# Side-chain swaps in a nanobody against a putative transcriptional regulator

Our target is a putative transcriptional regulator from Enterobacteriaceae: MYLDTSNVQSLKEKLLLCAVNEFAEYGYEGARVDNIVKAAGCSKQTVYHHFGNKENLFIEVLEYTWNDIRQKEKALDFSDLPPQKAIEKIIDFTWDYYIANPWFLKIVHSENQSKGVHYAKSQVS

Our binder starts as this nanobody, numbered sequentially rather than by an antibody scheme: QLQLVESGGGLVQAGGSMRLSCAASRNVPLPITGWHRQAPGKQRELVAKIFGSSTKYADSVKGRFTISRDNTKNTVYLQMNSLKVEDTAVYYCAAIIFSRGETYWGQGTQVTVSS

Modelled complex:
Amino acid sequence: MYLDTSNVQSLKEKLLLCAVNEFAEYGYEGARVDNIVKAAGCSKQTVYHHFGNKENLFIEVLEYTWNDIRQKEKALDFSDLPPQKAIEKIIDFTWDYYIANPWFLKIVHSENQSKGVHYAKSQVS
Amino acid sequence: QLQLVESGGGLVQAGGSMRLSCAASRNVPLPITGWHRQAPGKQRELVAKIFGSSTKYADSVKGRFTISRDNTKNTVYLQMNSLKVEDTAVYYCAAIIFSRGETYWGQGTQVTVSS
């Protein structure tokens, strides 16, 4: 399990985080909605109500995934840094993020093996 | 299943030197690798990292520790010189392997520096 879902108050958010864990573990093809709903403590009908289907759920997982790193990257302060220090800061952030968030690389790797089909359908900007 | 293996730890007197090694259980390159350490009752902290040809060190070890990589052996080293009692910790290797979509941690190797 990559993300802790025990303190999430919204059922939709809990389902999304449970989906991140399932997709990170098994990839898109291997992930099962049954495991996601079991982990979240709800029914398949609840998943379909919020997300429509497995593919849409994965698209939401991709949007969550890229938004998480993007929001944290935007918090970096590059003011008054020479280019070498800015590069060092990006490298430090990248290392820290990937080490703290192993689910991120697993999700991105899964989509690369799908040749980007699901990412192309996402609204990640 | 791929695992990182640390070696070279042990007991050393203050002021001494020691070299730690990290390699994967399979012969794979480790271009993005770092060493962390955890002293008893403390949080795990970064010691040194290598990202391609760039290296970075924690302030507490600058000038004393050197991280390096031997690309012919796919092994990452941490040369530790002028060791202090406060360097006593379990040292962990961590690596990011993009081609596998994974991050890896070793099981750790104990370094004990006696006064």

Every structure here, and every verdict on whether binding strengthens, weakens or holds, comes from computation rather than measurement.

## Ala94Tyr

We begin in the binder's CDR3, swapping Ala94 for tyrosine. The starting design has no reliable placement on the target, so I can't tell you what the alanine touches. With Ala94Tyr, the binder is expected to bind less tightly. This variant can't be placed either, so contacts offer no explanation. The start remains our template, the best design so far, on which each swap is made.

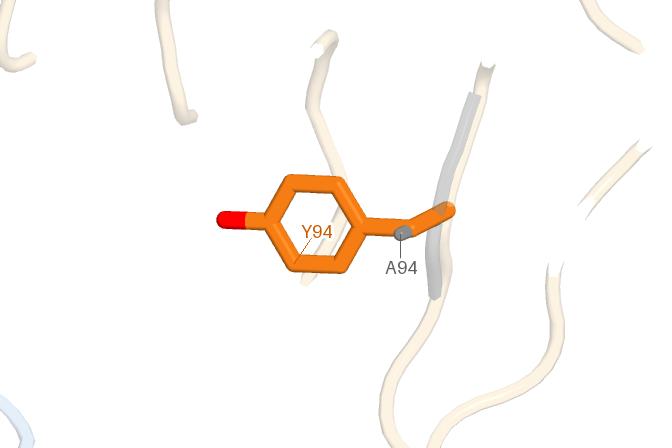
Ala94Tyr, with the old side chain gray and the new one orange; target residues, blue in these close-ups, are too distant to appear here. Only one of the repeated predictions is pictured each time, with dashes for its possible hydrogen bonds; a bond that most other predictions lack is treated as absent in the text.

## Ile96Lys

Two residues along, we trade Ile96, whose partners are also unknown, for a charged lysine. For this variant, predicted affinity falls relative to the template. Again there is no trustworthy complex to interpret, and we keep the isoleucine.

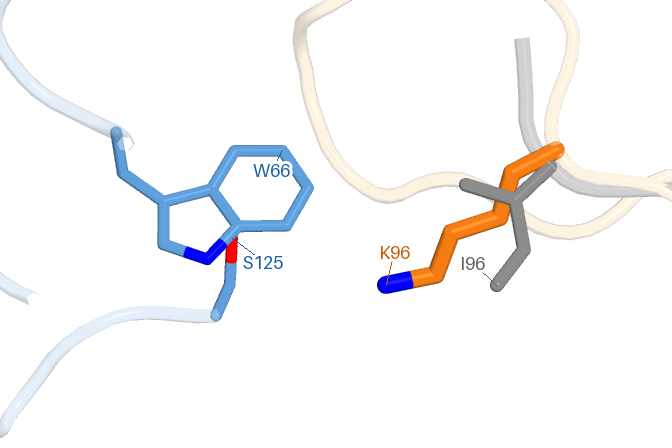
Ile96Lys, with target residues Trp66 and Ser125.

## Ile32Phe

Now to CDR1, where Ile32, with no contacts we can assign, becomes phenylalanine. Predicted affinity after Ile32Phe stands above that of the template. We also get a credible complex, with Phe32 resting against Trp95 on a target helix. Contact between aromatic rings plausibly helps settle the binder. This variant becomes the template.

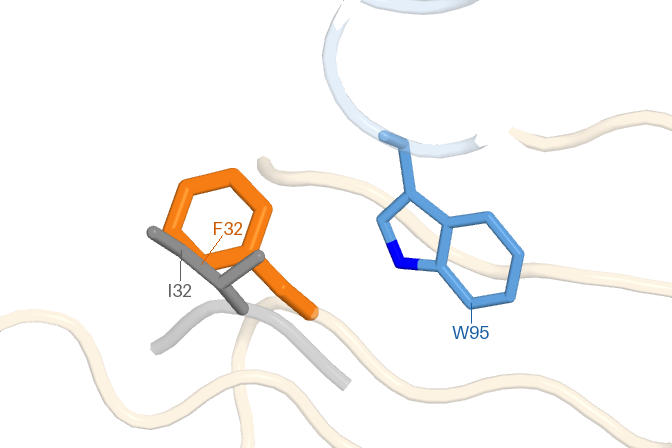
Ile32Phe beside the target's Trp95.

## Ile96Arg

We can now see the binder's Ile96 lying against the target's Trp95, Tyr98 and Ile99, and we try arginine there. With Ile96Arg, the binder is expected to bind far less tightly. It no longer has a dependable placement, probably because a long, charged side chain suits this hydrophobic patch poorly. The template stays.

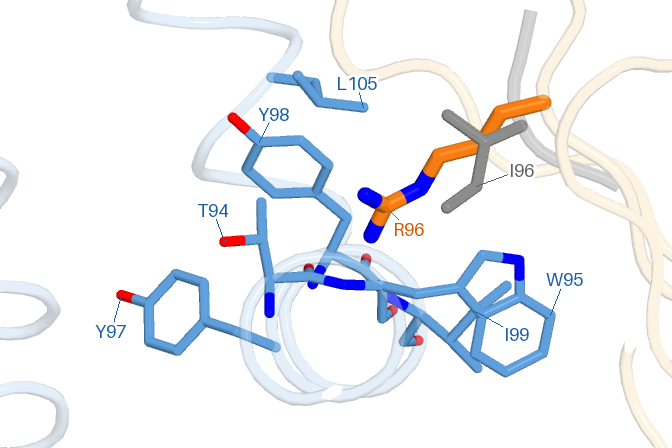
Ile96Arg overlaid on the template's pose, among target residues including Trp95, Tyr98 and Ile99.

## Phe98Val

Phe98, in the binder's CDR3, leans on the target's Leu105. Suppose we shrink it to valine. For this variant, computed affinity stays about level with the template's. Val98 only grazes the target's Tyr98, and the binder's Lys56 comes away from the target's Asp92. The ring seems dispensable at this stage, but with nothing gained we keep it.

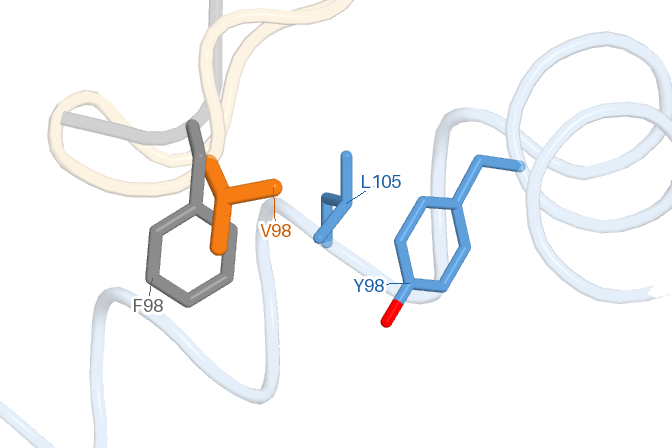
Phe98Val, with the target's Tyr98 and Leu105.

## Thr103Ile

Farther along CDR3, Thr103 just brushes the target's Tyr98, Pro102 and Leu105. We make it isoleucine. Modelled affinity after this swap stands above the template's.

Ile103 nestles against the target's Tyr98, Ile99 and Leu105, which likely welcome hydrocarbon in place of a hydroxyl. The wider interface shifts too, and that may contribute. The binder's Phe32 reaches target Ile91, its Phe98 reaches target Thr94, and its Gly101 backbone hydrogen-bonds to target His109. Meanwhile its His36 and Leu46 leave target Trp95, and its Lys49 loses a hydrogen bond to the backbone of target Asp92. We carry Ile103 forward.

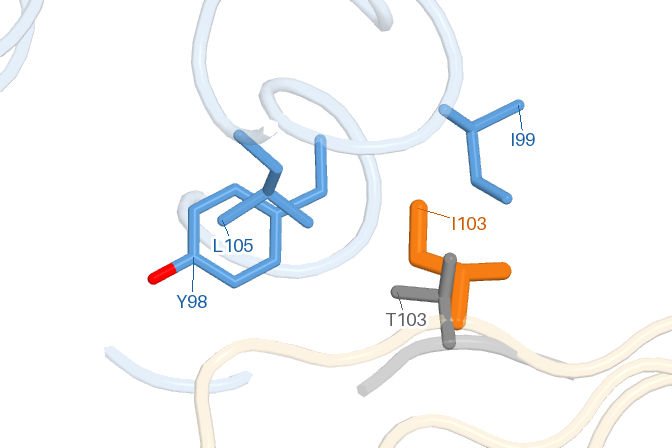
Thr103Ile, with the old binder overlaid on the new pose beside the target's Tyr98, Ile99 and Leu105.

## Ile96Ser

In this template, the binder's Ile96 sits against the target's Trp95 and Tyr98. What about a small, polar serine? With Ile96Ser, the binder is expected to bind much less tightly. Its position becomes uncertain, suggesting that losing hydrophobic bulk is costly here even without adding a charge. Ile96 stays.

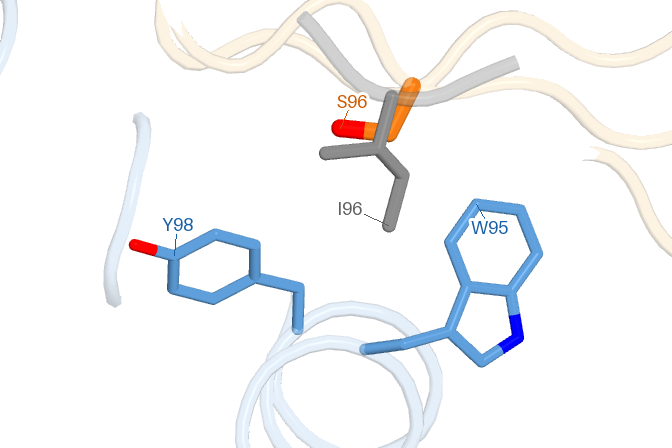
Ile96Ser, with the target's Trp95 and Tyr98.

## Phe98Gly

The binder's Phe98 now contacts the target's Ile91, Thr94 and Tyr98, and glycine removes its side chain altogether. For this variant, predicted affinity falls steeply. Gly98 makes no lasting contact. The binder's Phe51 gains target Trp95, but its Phe32 loses that residue, its Ile96 loses target Tyr98, and its Gly101 loses the bond to target His109.

Valine was tolerated on the earlier template, so perhaps the loop needs some hydrophobic side chain here, or glycine leaves it too flexible. We keep Phe98.

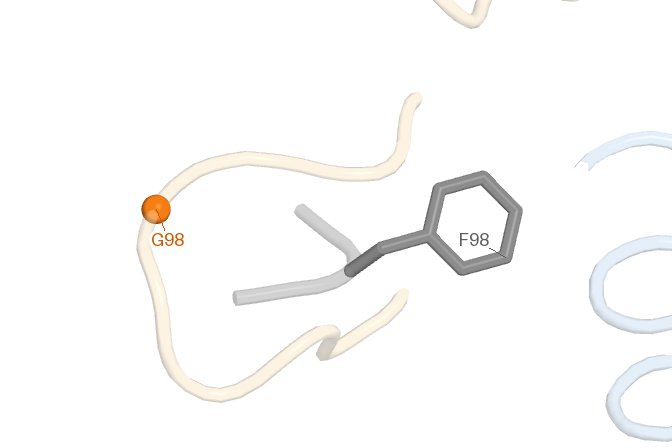
Phe98Gly, with the old binder overlaid on the new pose and no target residue near enough to draw.

## Ile103Ser

Back to the binder's Ile103, seated on the target's Tyr98, Ile99 and Leu105, which we swap for serine. Predicted affinity afterward stands far below the template's. Ser103 merely skims those residues and neighboring Pro102. The binder's Phe32, Ser54 and Phe98 also lose their respective contacts with the target's Ile91, Glu88 and Thr94. Serine is probably too small and polar for this patch, and we set it aside.

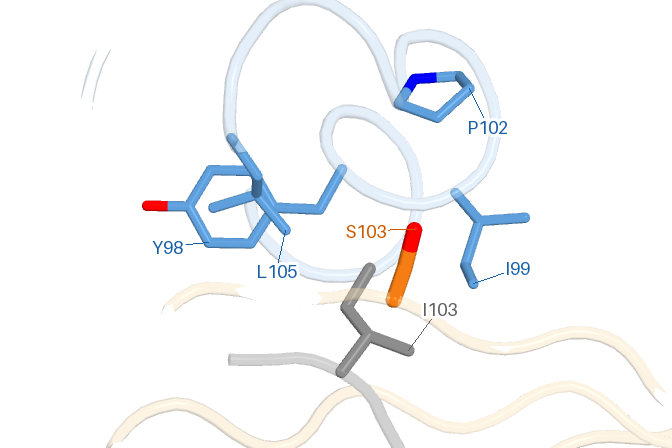
Ile103Ser, with the target's Tyr98, Ile99, Pro102 and Leu105.

## Phe32His

In CDR1, Phe32 lies against the target's Ile91 and Trp95. Histidine offers a smaller, more polar ring. With Phe32His, the binder is expected to bind about as tightly as the template. His32 keeps the same partners, so a flat ring may matter more than hydrophobicity alone. The template keeps phenylalanine.

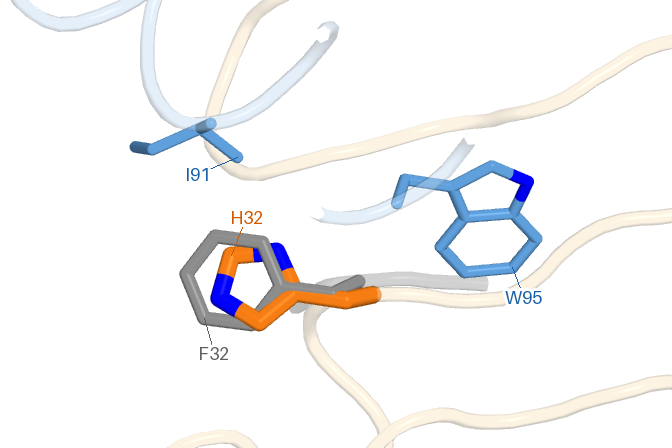
Phe32His, with the target's Ile91 and Trp95.

## Phe32Leu

Take the same Phe32, on the target's Ile91 and Trp95, and try leucine. For this variant, computed affinity falls. Leu32 holds on to Trp95 but loses Ile91. Both aliphatic residues seen here, isoleucine and leucine, trail phenylalanine in the predictions, which supports a preference for a ring. Phe32 stays.

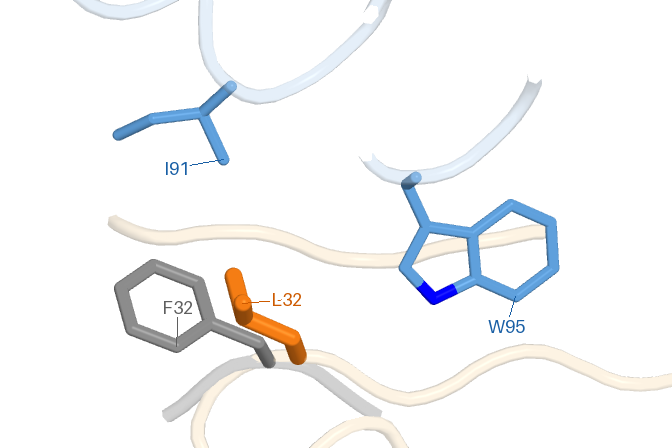
Phe32Leu, with the target's Ile91 and Trp95.

## Ile103Met

Next, a longer, unbranched methionine replaces the binder's Ile103, which touches the target's Tyr98, Ile99 and Leu105. Modelled affinity after Ile103Met stands below the template's. Met103 keeps Tyr98 and Ile99 but trades Leu105 for the target's Trp95, and the binder's Gly101 loses its hydrogen bond to target His109. Shape apparently counts alongside hydrophobicity, and we retain isoleucine.

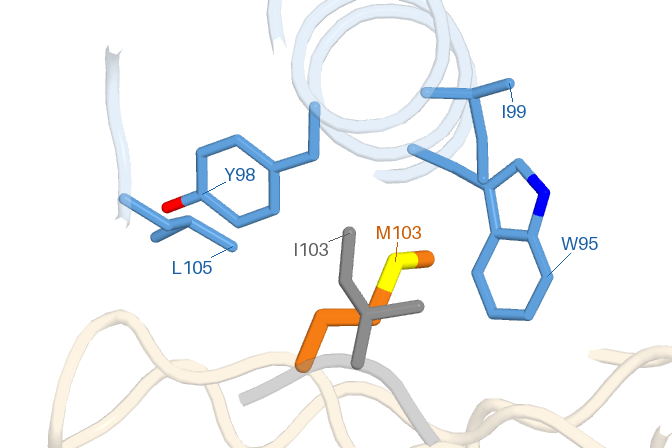
Ile103Met, with the target's Trp95, Tyr98, Ile99 and Leu105.

## Ile96Arg alongside Ile103

Arginine comes up again at binder position 96, this time in a template carrying Ile103, where Ile96 meets the target's Trp95 and Tyr98. With this swap, the binder is expected to bind far less tightly. No convincing complex emerges. The added packing nearby does not seem to compensate for a charge against these rings, and the template is unchanged.

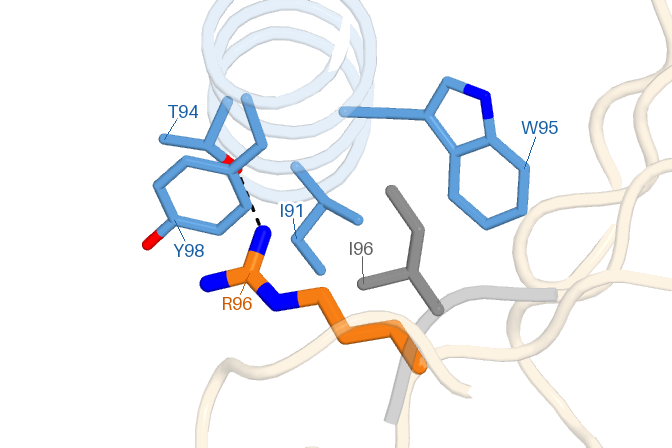
Ile96Arg, with the target's Ile91, Thr94, Trp95 and Tyr98.

## Ile103Trp

Now we put tryptophan where the binder's Ile103 meets the target's Tyr98, Ile99 and Leu105. For this variant, predicted affinity drops sharply. The binder can't be placed reliably, so we have no new contacts to read, though the bulky indole may simply not fit. Isoleucine remains.

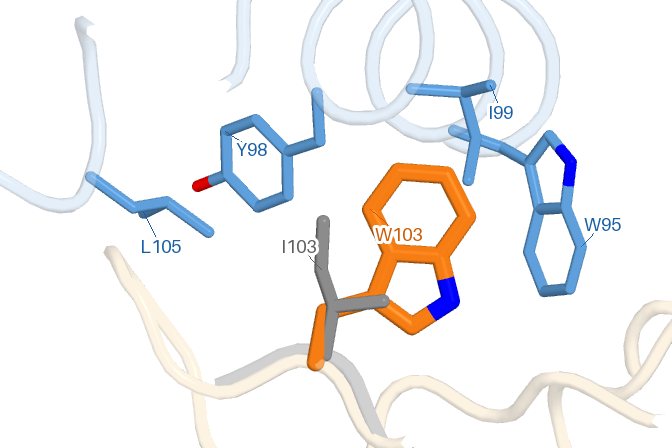
Ile103Trp overlaid on the template's pose, with the target's Trp95, Tyr98, Ile99 and Leu105.

## Ser54Gly

Over in CDR2, Ser54 hydrogen-bonds to the target's Glu88, and we swap it for glycine. Computed affinity afterward stands roughly level with the template's. Gly54 hardly reaches Glu88. However, the binder's His36 meets target Trp95, its Lys49 hydrogen-bonds to the backbone of target Asp92, and its Ser53 to target Gln84. Those gains may offset the lost bond. We keep serine.

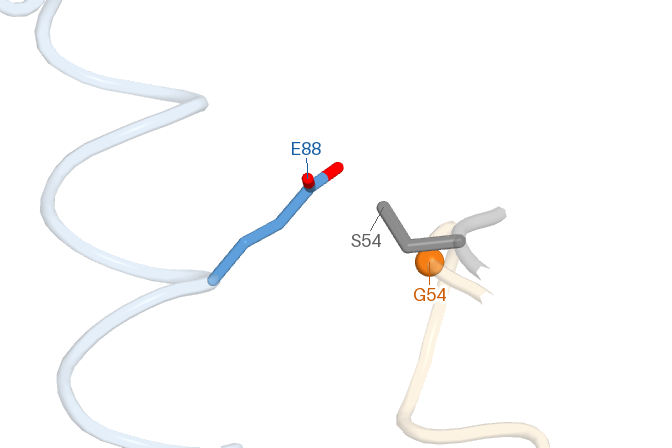
Ser54Gly beside the target's Glu88.

## Ala94Val

We return to the binder's Ala94, in glancing contact with the target's Trp95, and try valine. With Ala94Val, the binder is expected to bind more tightly. Val94 sits snugly against Trp95, probably filling a small gap. Tyrosine may have been too large for that space, although it was tried on a different template. Val94 goes forward.

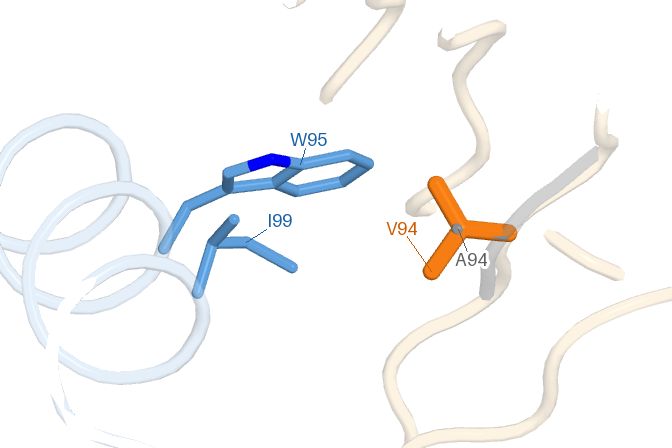
Ala94Val, with the target's Trp95 and Ile99.

## Thr33Ala

Thr33, in CDR1, also lies at the fringe of the target's Trp95. We trim it to alanine. For this variant, predicted affinity stays about level. Ala33 makes similarly faint contact, suggesting that neither side chain contributes much. The template keeps threonine.

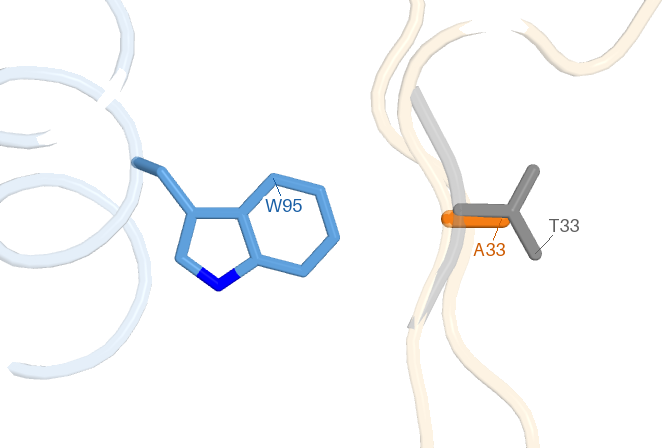
Thr33Ala beside the target's Trp95.

## Phe51Leu

In CDR2, Phe51 presses on the target's Glu88, Ile91 and Asp92. We replace it with leucine. Modelled affinity after Phe51Leu stands above the template's. Leu51 keeps Ile91 and Asp92 and exchanges Glu88 for the target's Trp95, while the binder's Ser53 and Ser54 lose their hydrogen bonds to Glu88. Hydrophobic contact with the tryptophan plausibly outweighs those polar links. We adopt Leu51.

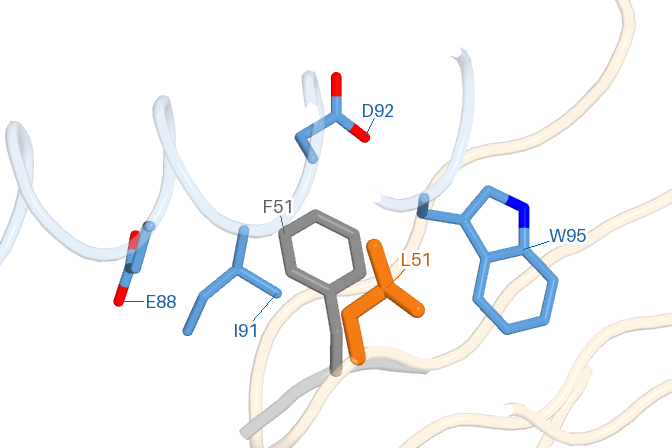
Phe51Leu, with the target's Glu88, Ile91, Asp92 and Trp95.

## Ile32Phe+Phe51Leu+Ala94Val+Thr103Ile

These swaps together give the best design of the series, with a confidently modelled interface and predicted binding far stronger than the start's.

Here is its sequence: QLQLVESGGGLVQAGGSMRLSCAASRNVPLPFTGWHRQAPGKQRELVAKILGSSTKYADSVKGRFTISRDNTKNTVYLQMNSLKVEDTAVYYCVAIIFSRGEIYWGQGTQVTVSS

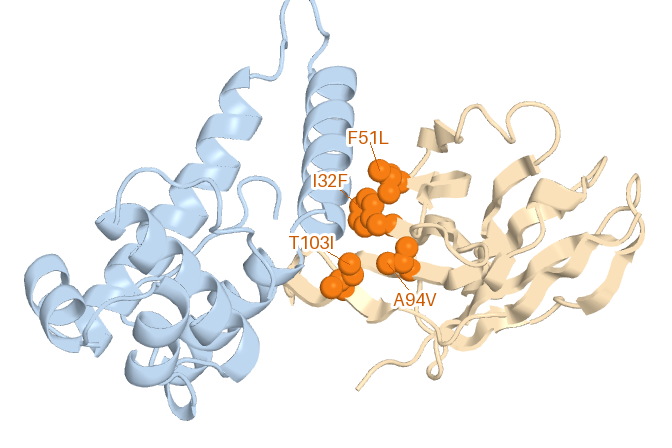
The whole complex, with the target pale blue, the binder pale orange and the side chains that differ from the start as orange spheres.

So what does this target want? The predictions favor close hydrophobic packing over its helical surface, centered on Trp95. Around that residue, the binder does best with a ring at 32, leucine at 51, valine at 94, isoleucine at 96 and a hydrophobic side chain at 98. Beyond it, they favor a medium-sized, branched isoleucine at binder position 103, which in this design rests on the target's Leu105.

The model also has the binder's framework Trp105 against target Ile99, its Gly101 backbone bonded to target His109, its Lys49 salt-bridged to target Asp92 and Asp96, and its Lys56 to Asp92. None of these positions was varied, so their importance is untested. The binder's Thr33 and Ser54 each tolerate trimming.

The predictions argue against charge or serine at binder position 96, glycine at 98, aliphatic replacements at 32 and, less certainly, tyrosine at 94. At 103, they disfavor small polar residues, flexible methionine and bulky tryptophan.